Mutations in a nanobody designed against TusB

The target is the sulfurtransferase complex subunit TusB from a Candidatus Bathyarchaeota archaeon: MLIILSKSPFVGDYASIFDMALRAVQKGEKVGVLHIHDSCTALTSDEYSKKLVDAGLNVYALKADCEARGLLKKIKKEVKIVDYQDWVKLVMDEYDRIVSWT

The starting nanobody, numbered sequentially along its chain, is: QVQLVETGGGLVQPGGSLKLSCAASGSSFRILAMGWYRQAPGKQRELVATMDDDGNIKSEDSVKGRFTISRDNAKNTVYLQMNSLKPEDTAVYYCNALIYSGNYGLYWGQGTQVTVSS

All structures and outcomes here are computed predictions, and none has been tested experimentally.

The first variant carries Leu32Pro in the binder's CDR1, and Tyr100Ile and Tyr104Arg in CDR3. Leu32 rests on target Tyr84 and Tyr100 grazes target His37, while Tyr104 lies against target Ile36, His37, Leu62, Asp65 and Trp87, hydrogen-bonding to Asp65. Predicted affinity falls sharply, and the starting design remains the running best. No reliable pose emerges. Placing a charge in the partly hydrophobic site of Tyr104 may be costly, but the three effects cannot be separated.

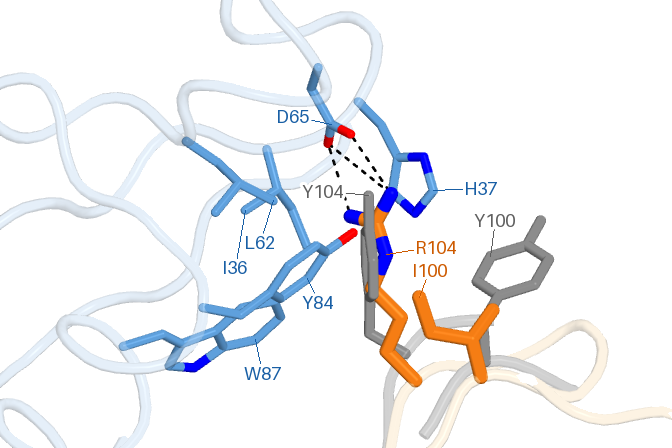
Tyr104Arg and Tyr100Ile near target Ile36, His37 and Trp87, with old side chains gray, new ones orange and target residues blue. These views use one predicted model apiece and draw its polar contacts as dashes; the text goes by what most predictions agree on, which may be fewer bonds.

Next, Leu32Arg, Asp52Pro and Tyr100Met are examined. Besides Leu32 and Tyr100, this replaces a CDR2 aspartate lying against target Gln85. Predicted binding is greatly diminished, and the mutations are dropped. The model cannot place this binder with confidence, so there are no new contacts to explain the loss.

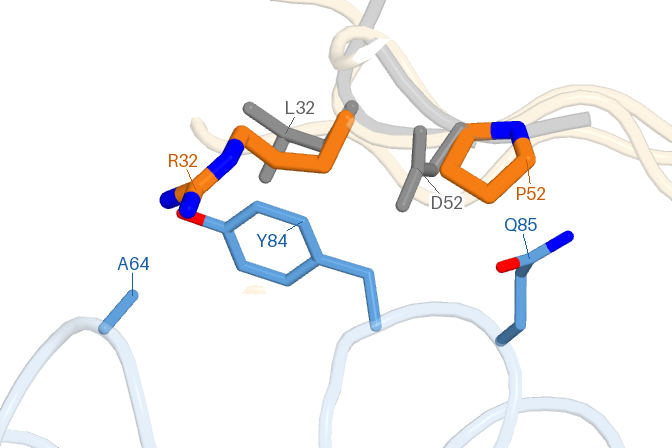
Leu32Arg and Asp52Pro, overlaid on the earlier pose, with target Ala64, Tyr84 and Gln85.

Leu32Glu, Asp54Tyr and Leu106Val act on all three CDRs. Leu32 contacts target Tyr84, Asp54 in CDR2 has no stable partner, and Leu106 in CDR3 covers target Val88 and Val91. When the set is modeled, the complex is stabilized, and this becomes the running best. Glu32 hydrogen-bonds to target His37 and meets Trp87. Tyr54 lies on the target helix bearing Ala64, Asp65 and Ala68, with hydrogen bonds to Asp65 and Arg69, while Val106 additionally reaches target Met92.

The pose also shifts. Binder Thr50 loses its hydrogen bonds to target Gln85, but binder Leu47, Tyr100 and Asn103 now engage target Gln85, Thr102 and the Ile98 backbone, respectively. The gain plausibly reflects this broader footing and cannot be assigned to one mutation.

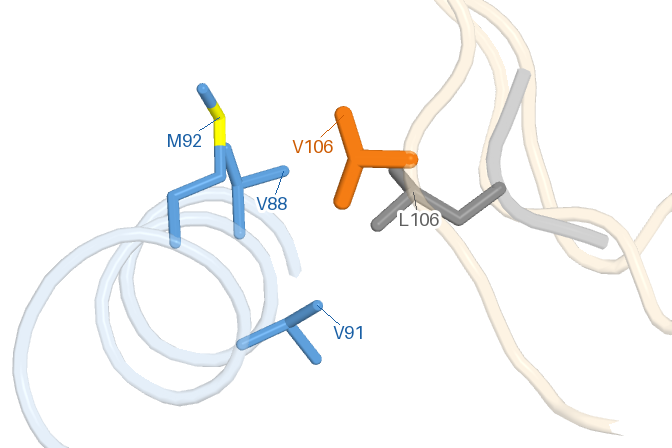
Leu106Val with target Val88, Val91 and Met92.

Tyr54Asp and Val106Ala remove the ring on the target's Ala64 to Arg69 helix and shorten the side chain on target Val88, Val91 and Met92. All told, the variant is predicted to bind far more weakly and is discarded. It has no dependable pose, perhaps because two separate patches lose nonpolar packing at once.

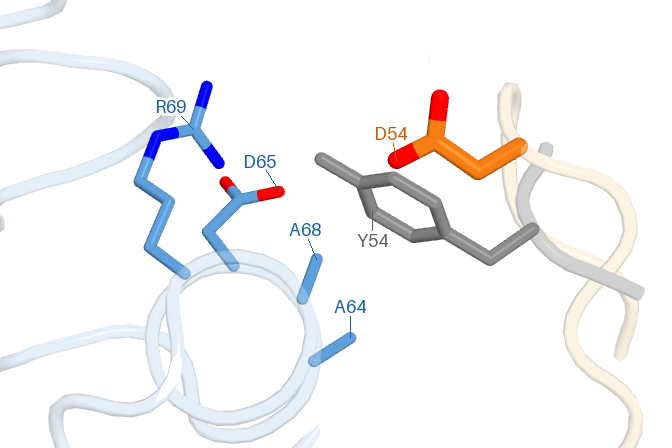
Tyr54Asp with target Ala64, Asp65, Ala68 and Arg69.

Ala33His enlarges a CDR1 residue that touches target Tyr84 and shares a backbone hydrogen bond with it. The modeled complex is likely tighter than with the running best, and His33 is carried forward. The histidine still contacts Tyr84, although the hydrogen bond is gone. A ring may cover the tyrosine better than a methyl group does, but the contacts alone do not explain the gain.

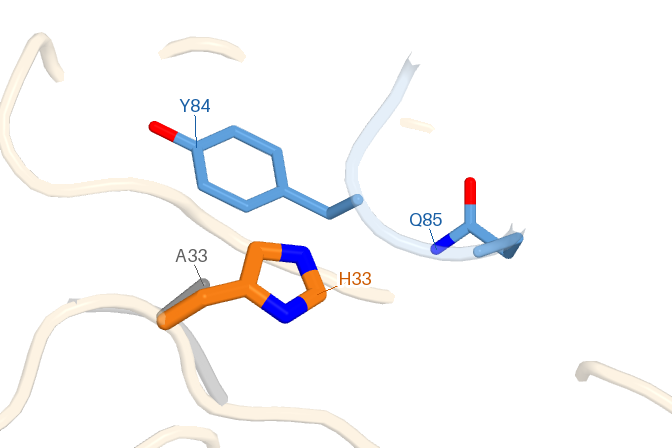
Ala33His with target Tyr84 and Gln85.

His33Phe is combined with Asn103Trp and Tyr104Leu. His33 sits on target Tyr84, and Asn103 hydrogen-bonds to the target strand at Ile98 and Ser100. Tyr104 now lies among target Ile4, Ile36, Trp87 and Ser100, with a backbone hydrogen bond to Ser100. Predicted affinity drops steeply, so none is kept. No credible pose is found. A bulky tryptophan may disrupt the polar pairing with the strand, though either accompanying mutation could contribute.

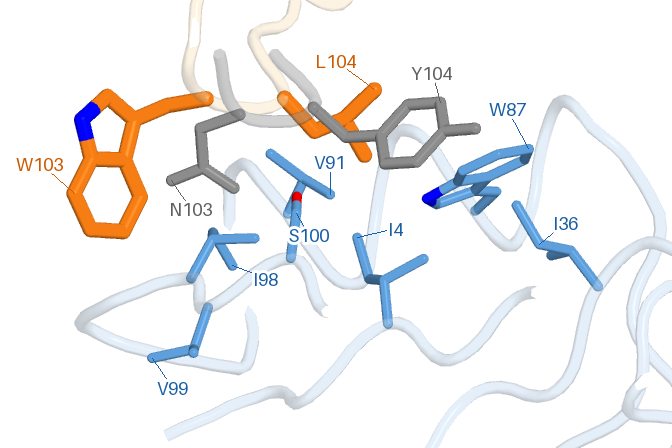
Tyr104Leu and Asn103Trp with target Ile4, Ile36, Trp87, Ile98 and Ser100.

Here Tyr100Arg is examined, replacing a CDR3 ring that contacts and hydrogen-bonds to Thr102 in a target loop. Predicted binding is diminished, and Tyr100 stays. The arginine only brushes Thr102, and binder Asn103 loses its packing against target Ile98. The rigid ring probably steadies this part of CDR3 better than a flexible, charged chain.

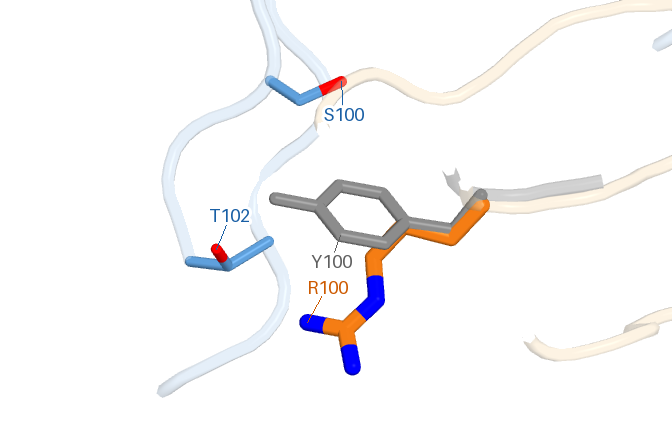
Tyr100Arg with target Ser100 and Thr102.

Glu32Phe replaces the carboxylate that hydrogen-bonds to target His37 and lies beside Trp87. In the model the complex is strongly destabilized, and the mutation is rejected. Phe32 touches His37 but cannot hydrogen-bond to it. The Trp87 contact disappears, as does the packing of binder Asn103 on target Ile98. Even among aromatic neighbors, this position appears to need a polar partner for the histidine.

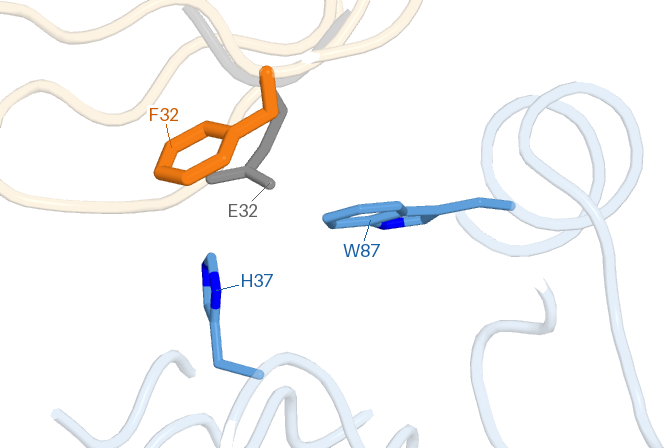
Glu32Phe with target His37 and Trp87.

Val106Asn puts an amide in place of the valine on target Val88, Val91 and Met92. Overall, the variant is expected to bind much more weakly, and Val106 is retained. Asn106 keeps Val88 and Met92 but loses Val91. These nonpolar helix side chains offer an amide little to replace its hydrogen bonds to water, which probably accounts for the penalty.

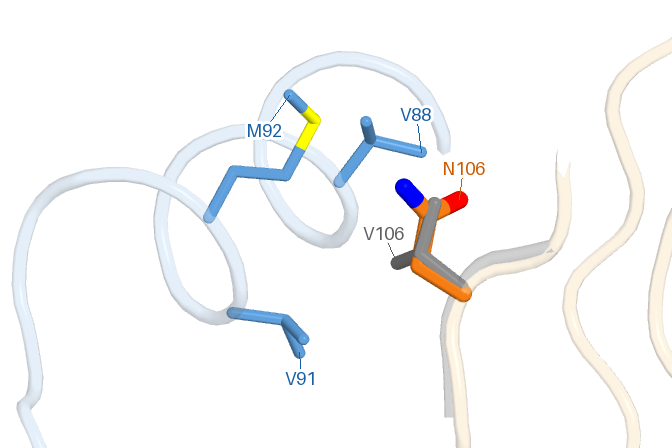
Val106Asn with target Val88, Val91 and Met92.

Glu32Ile, Tyr54Trp and Tyr100Ser alter the residues that hydrogen-bond to target His37, to Asp65 and Arg69, and to Thr102, respectively. The predicted complex is much looser than with the running best, which stands. Ile32 lies on target Tyr84 and Trp87, Trp54 contacts Ala68 and hydrogen-bonds to Tyr84, and Ser100 of the binder finds no lasting partner. Binder Leu98 also leaves target Tyr84 and Val88. The new contacts apparently fail to compensate for the original hydrogen bonds.

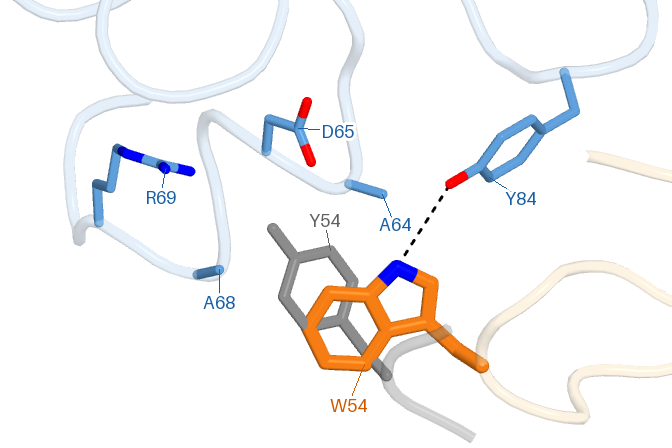
Tyr54Trp with target Ala64, Asp65, Ala68, Arg69 and Tyr84.

Tyr104Arg is then made alone, replacing the ring among target Ile4, Ile36, Trp87 and Ser100. Predicted affinity goes down markedly, and the tyrosine is kept. This single mutation is enough to leave the binder without a trustworthy pose. The likely reason is that a largely hydrophobic site accommodates an aromatic ring far more readily than a positive charge.

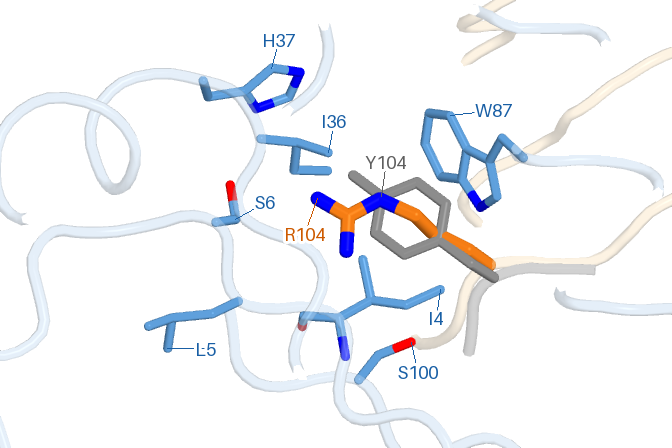
Tyr104Arg, overlaid on the earlier pose, with target Ile4, Ile36, His37, Trp87 and Ser100.

Tyr54Leu and Asn103Tyr are examined together. The original residues hydrogen-bond to target Asp65 and Arg69 and to the target's Ile98 to Ser100 strand, respectively. Computed binding is severely diminished, and neither is adopted. Leu54 merely skims target Ala68, and Tyr103 hardly reaches target Ser100. Leucine lacks a hydroxyl and tyrosine may be too large to sit along the strand, but their shares of the loss are unknown.

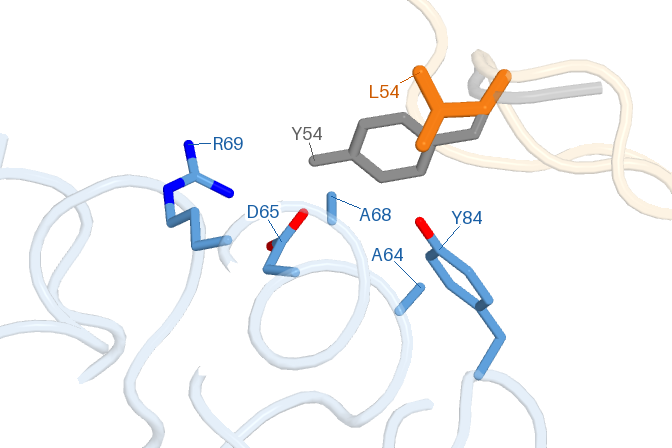
Tyr54Leu with target Ala64, Asp65, Ala68 and Arg69.

Glu32Ala, Tyr54Asp and Gly105Arg change the partner of target His37, the ring beside target Asp65, and a CDR3 glycine with no persistent contact. The modeled complex is greatly destabilized, and the set is abandoned. Ala32 scarcely meets target Tyr84 and Trp87, Arg105 grazes target Val91, and binder Leu98 again leaves target Tyr84 and Val88. Asp54 sits close to target Asp65, so charge repulsion probably adds to the cost of the lost contacts.

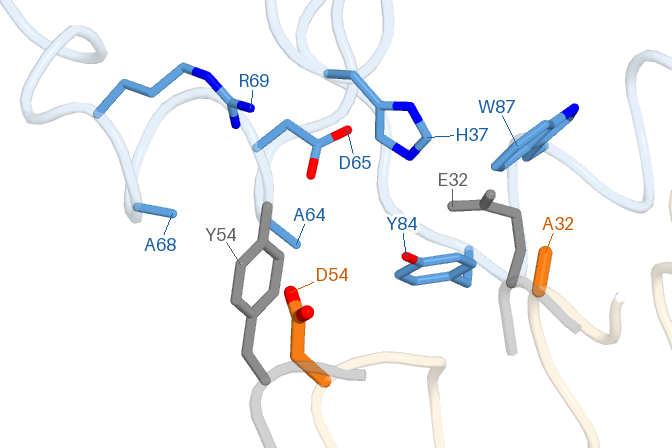
Tyr54Asp and Glu32Ala with target His37, Asp65, Arg69 and Trp87.

Thr50Asp and Asp53Pro both lie in CDR2, where Thr50 now only brushes target Gln85 and Asp53 makes no consistent contact. Taken together, they are predicted to strengthen binding, and the variant becomes the running best. Asp50 hydrogen-bonds to Gln85, and Pro53 rests against target Tyr84. A carboxylate suits the glutamine amide, while proline offers the aromatic ring a nonpolar surface and may stiffen the loop. Either or both could supply the gain.

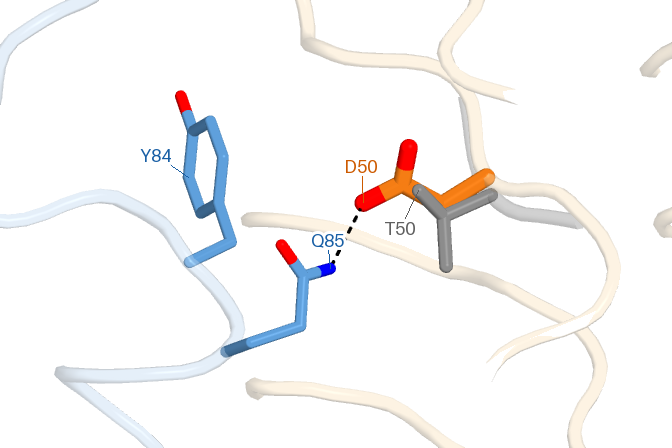
Thr50Asp with target Tyr84 and Gln85.

Asp50Ser and Tyr104Asp replace the new partner of target Gln85 and the ring on target Ile4, Ile36 and Trp87. The complex is likely far looser in the model than with the running best, and both are dropped. Ser50 preserves the hydrogen bond to Gln85. Asp104 hydrogen-bonds to target Ser6 and His37 but loses Ile4 and Trp87, and binder Glu32 parts from His37 and Trp87. This points to position 104 as the probable cause, with new polar contacts failing to replace aromatic packing.

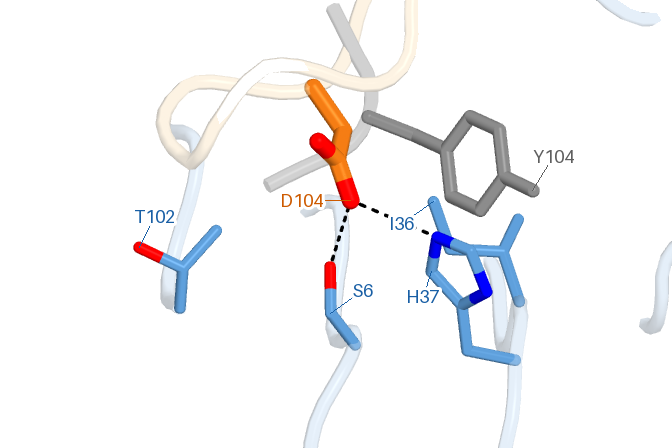
Tyr104Asp, with the old binder overlaid on the new pose, near target Ser6, Ile36 and His37.

Glu32Pro removes a side chain that hydrogen-bonds to target His37 and contacts Trp87, but also lies near the like-charged target Asp65. Predicted affinity declines sharply, so Glu32 remains. Pro32 makes only a glancing contact with target Tyr84. The glutamate's interactions appear to outweigh any repulsion from Asp65, and proline may additionally distort CDR1.

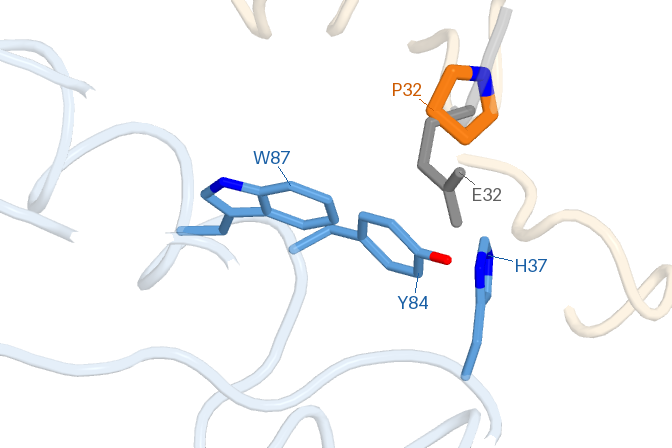
Glu32Pro with target His37, Tyr84 and Trp87.

Here Tyr54Gln is examined, exchanging the ring that lies on target Ala64, Asp65 and Ala68 and hydrogen-bonds to Asp65 and Arg69. Expected binding is diminished, and Tyr54 is kept. Although glutamine can form hydrogen bonds, it makes no stable contact here. Tyrosine probably fits because its flat ring covers the small alanines while holding the hydroxyl near the charged pair.

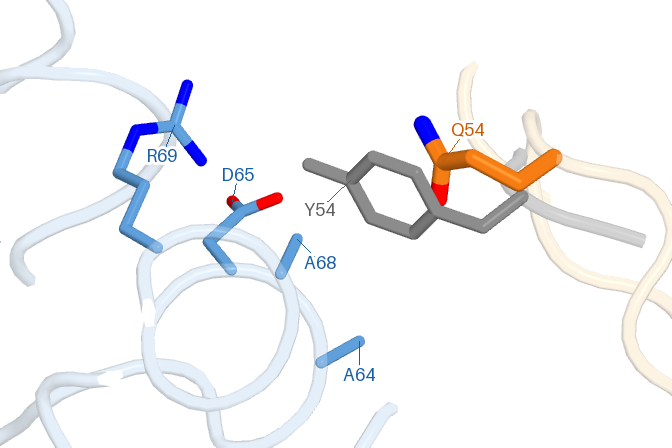
Tyr54Gln with target Ala64, Asp65, Ala68 and Arg69.

His33Leu and Pro53Asn change two binder residues that rest on target Tyr84. When they are modeled, the complex is substantially destabilized, and the running best is unchanged. Leu33 still touches Tyr84, but Asn53 has no steady partner, and binder Leu98 also loses Tyr84. Thinner packing around this tyrosine is a plausible cause, although neither mutation is isolated.

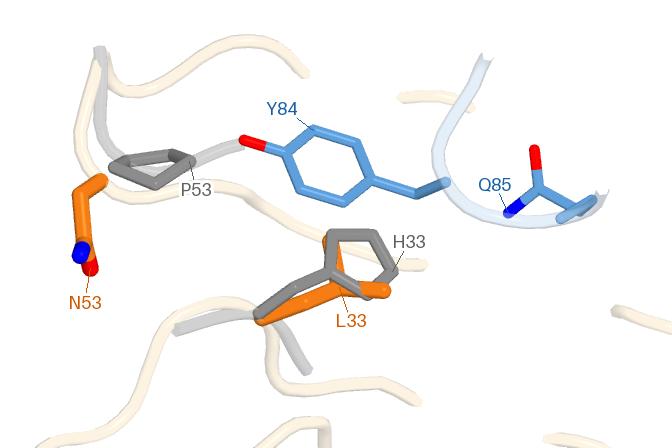
His33Leu and Pro53Asn with target Tyr84 and Gln85.

The best design overall carries Leu32Glu, Ala33His, Thr50Asp, Asp53Pro, Asp54Tyr and Leu106Val. It has a confidently modeled interface and is predicted to bind far better than the starting nanobody. Its sequence is: QVQLVETGGGLVQPGGSLKLSCAASGSSFRIEHMGWYRQAPGKQRELVADMDPYGNIKSEDSVKGRFTISRDNAKNTVYLQMNSLKPEDTAVYYCNALIYSGNYGVYWGQGTQVTVSS

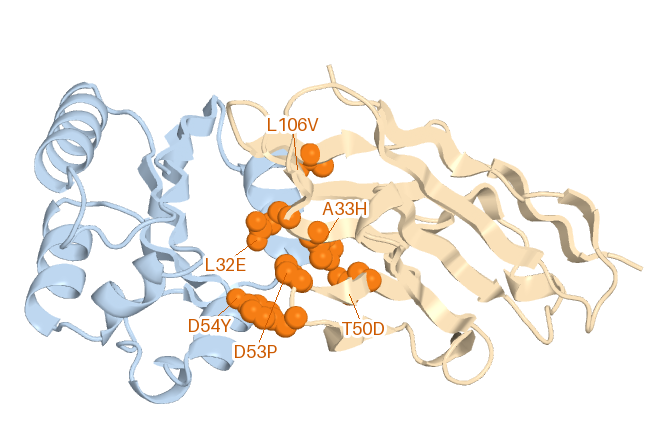
The final complex, with the target pale blue, the binder pale orange and side chains that differ from the start as orange spheres.

The predictions favor a binder that covers the target helix running from Tyr84 to Met92. Binder His33, Pro53 and Leu98 surround target Tyr84, while a nonpolar residue at binder position 106, here valine, covers target Val88, Val91 and Met92. Tyrosine is favored at binder position 104, among target Ile4, Ile36 and Trp87, at 54, against the Ala64 to Arg69 helix, and at 100, beside target Thr102. Polar groups complete the interface: binder Glu32 pairs with target His37, Asp50 with Gln85, Lys58 with Asp83, and Asn103 with the Ile98 to Ser100 strand. Support for Asp50, Pro53 and Asn103 comes only from combined mutations, and Lys58 and Leu98 are not varied.

The predictions disfavor a charge at binder position 104, an amide at 106, a nonpolar residue at 32, and flexible polar chains in place of Tyr54 or Tyr100. More tentatively, they also argue against bulky rings at 103 and an acidic residue at 54, close to target Asp65.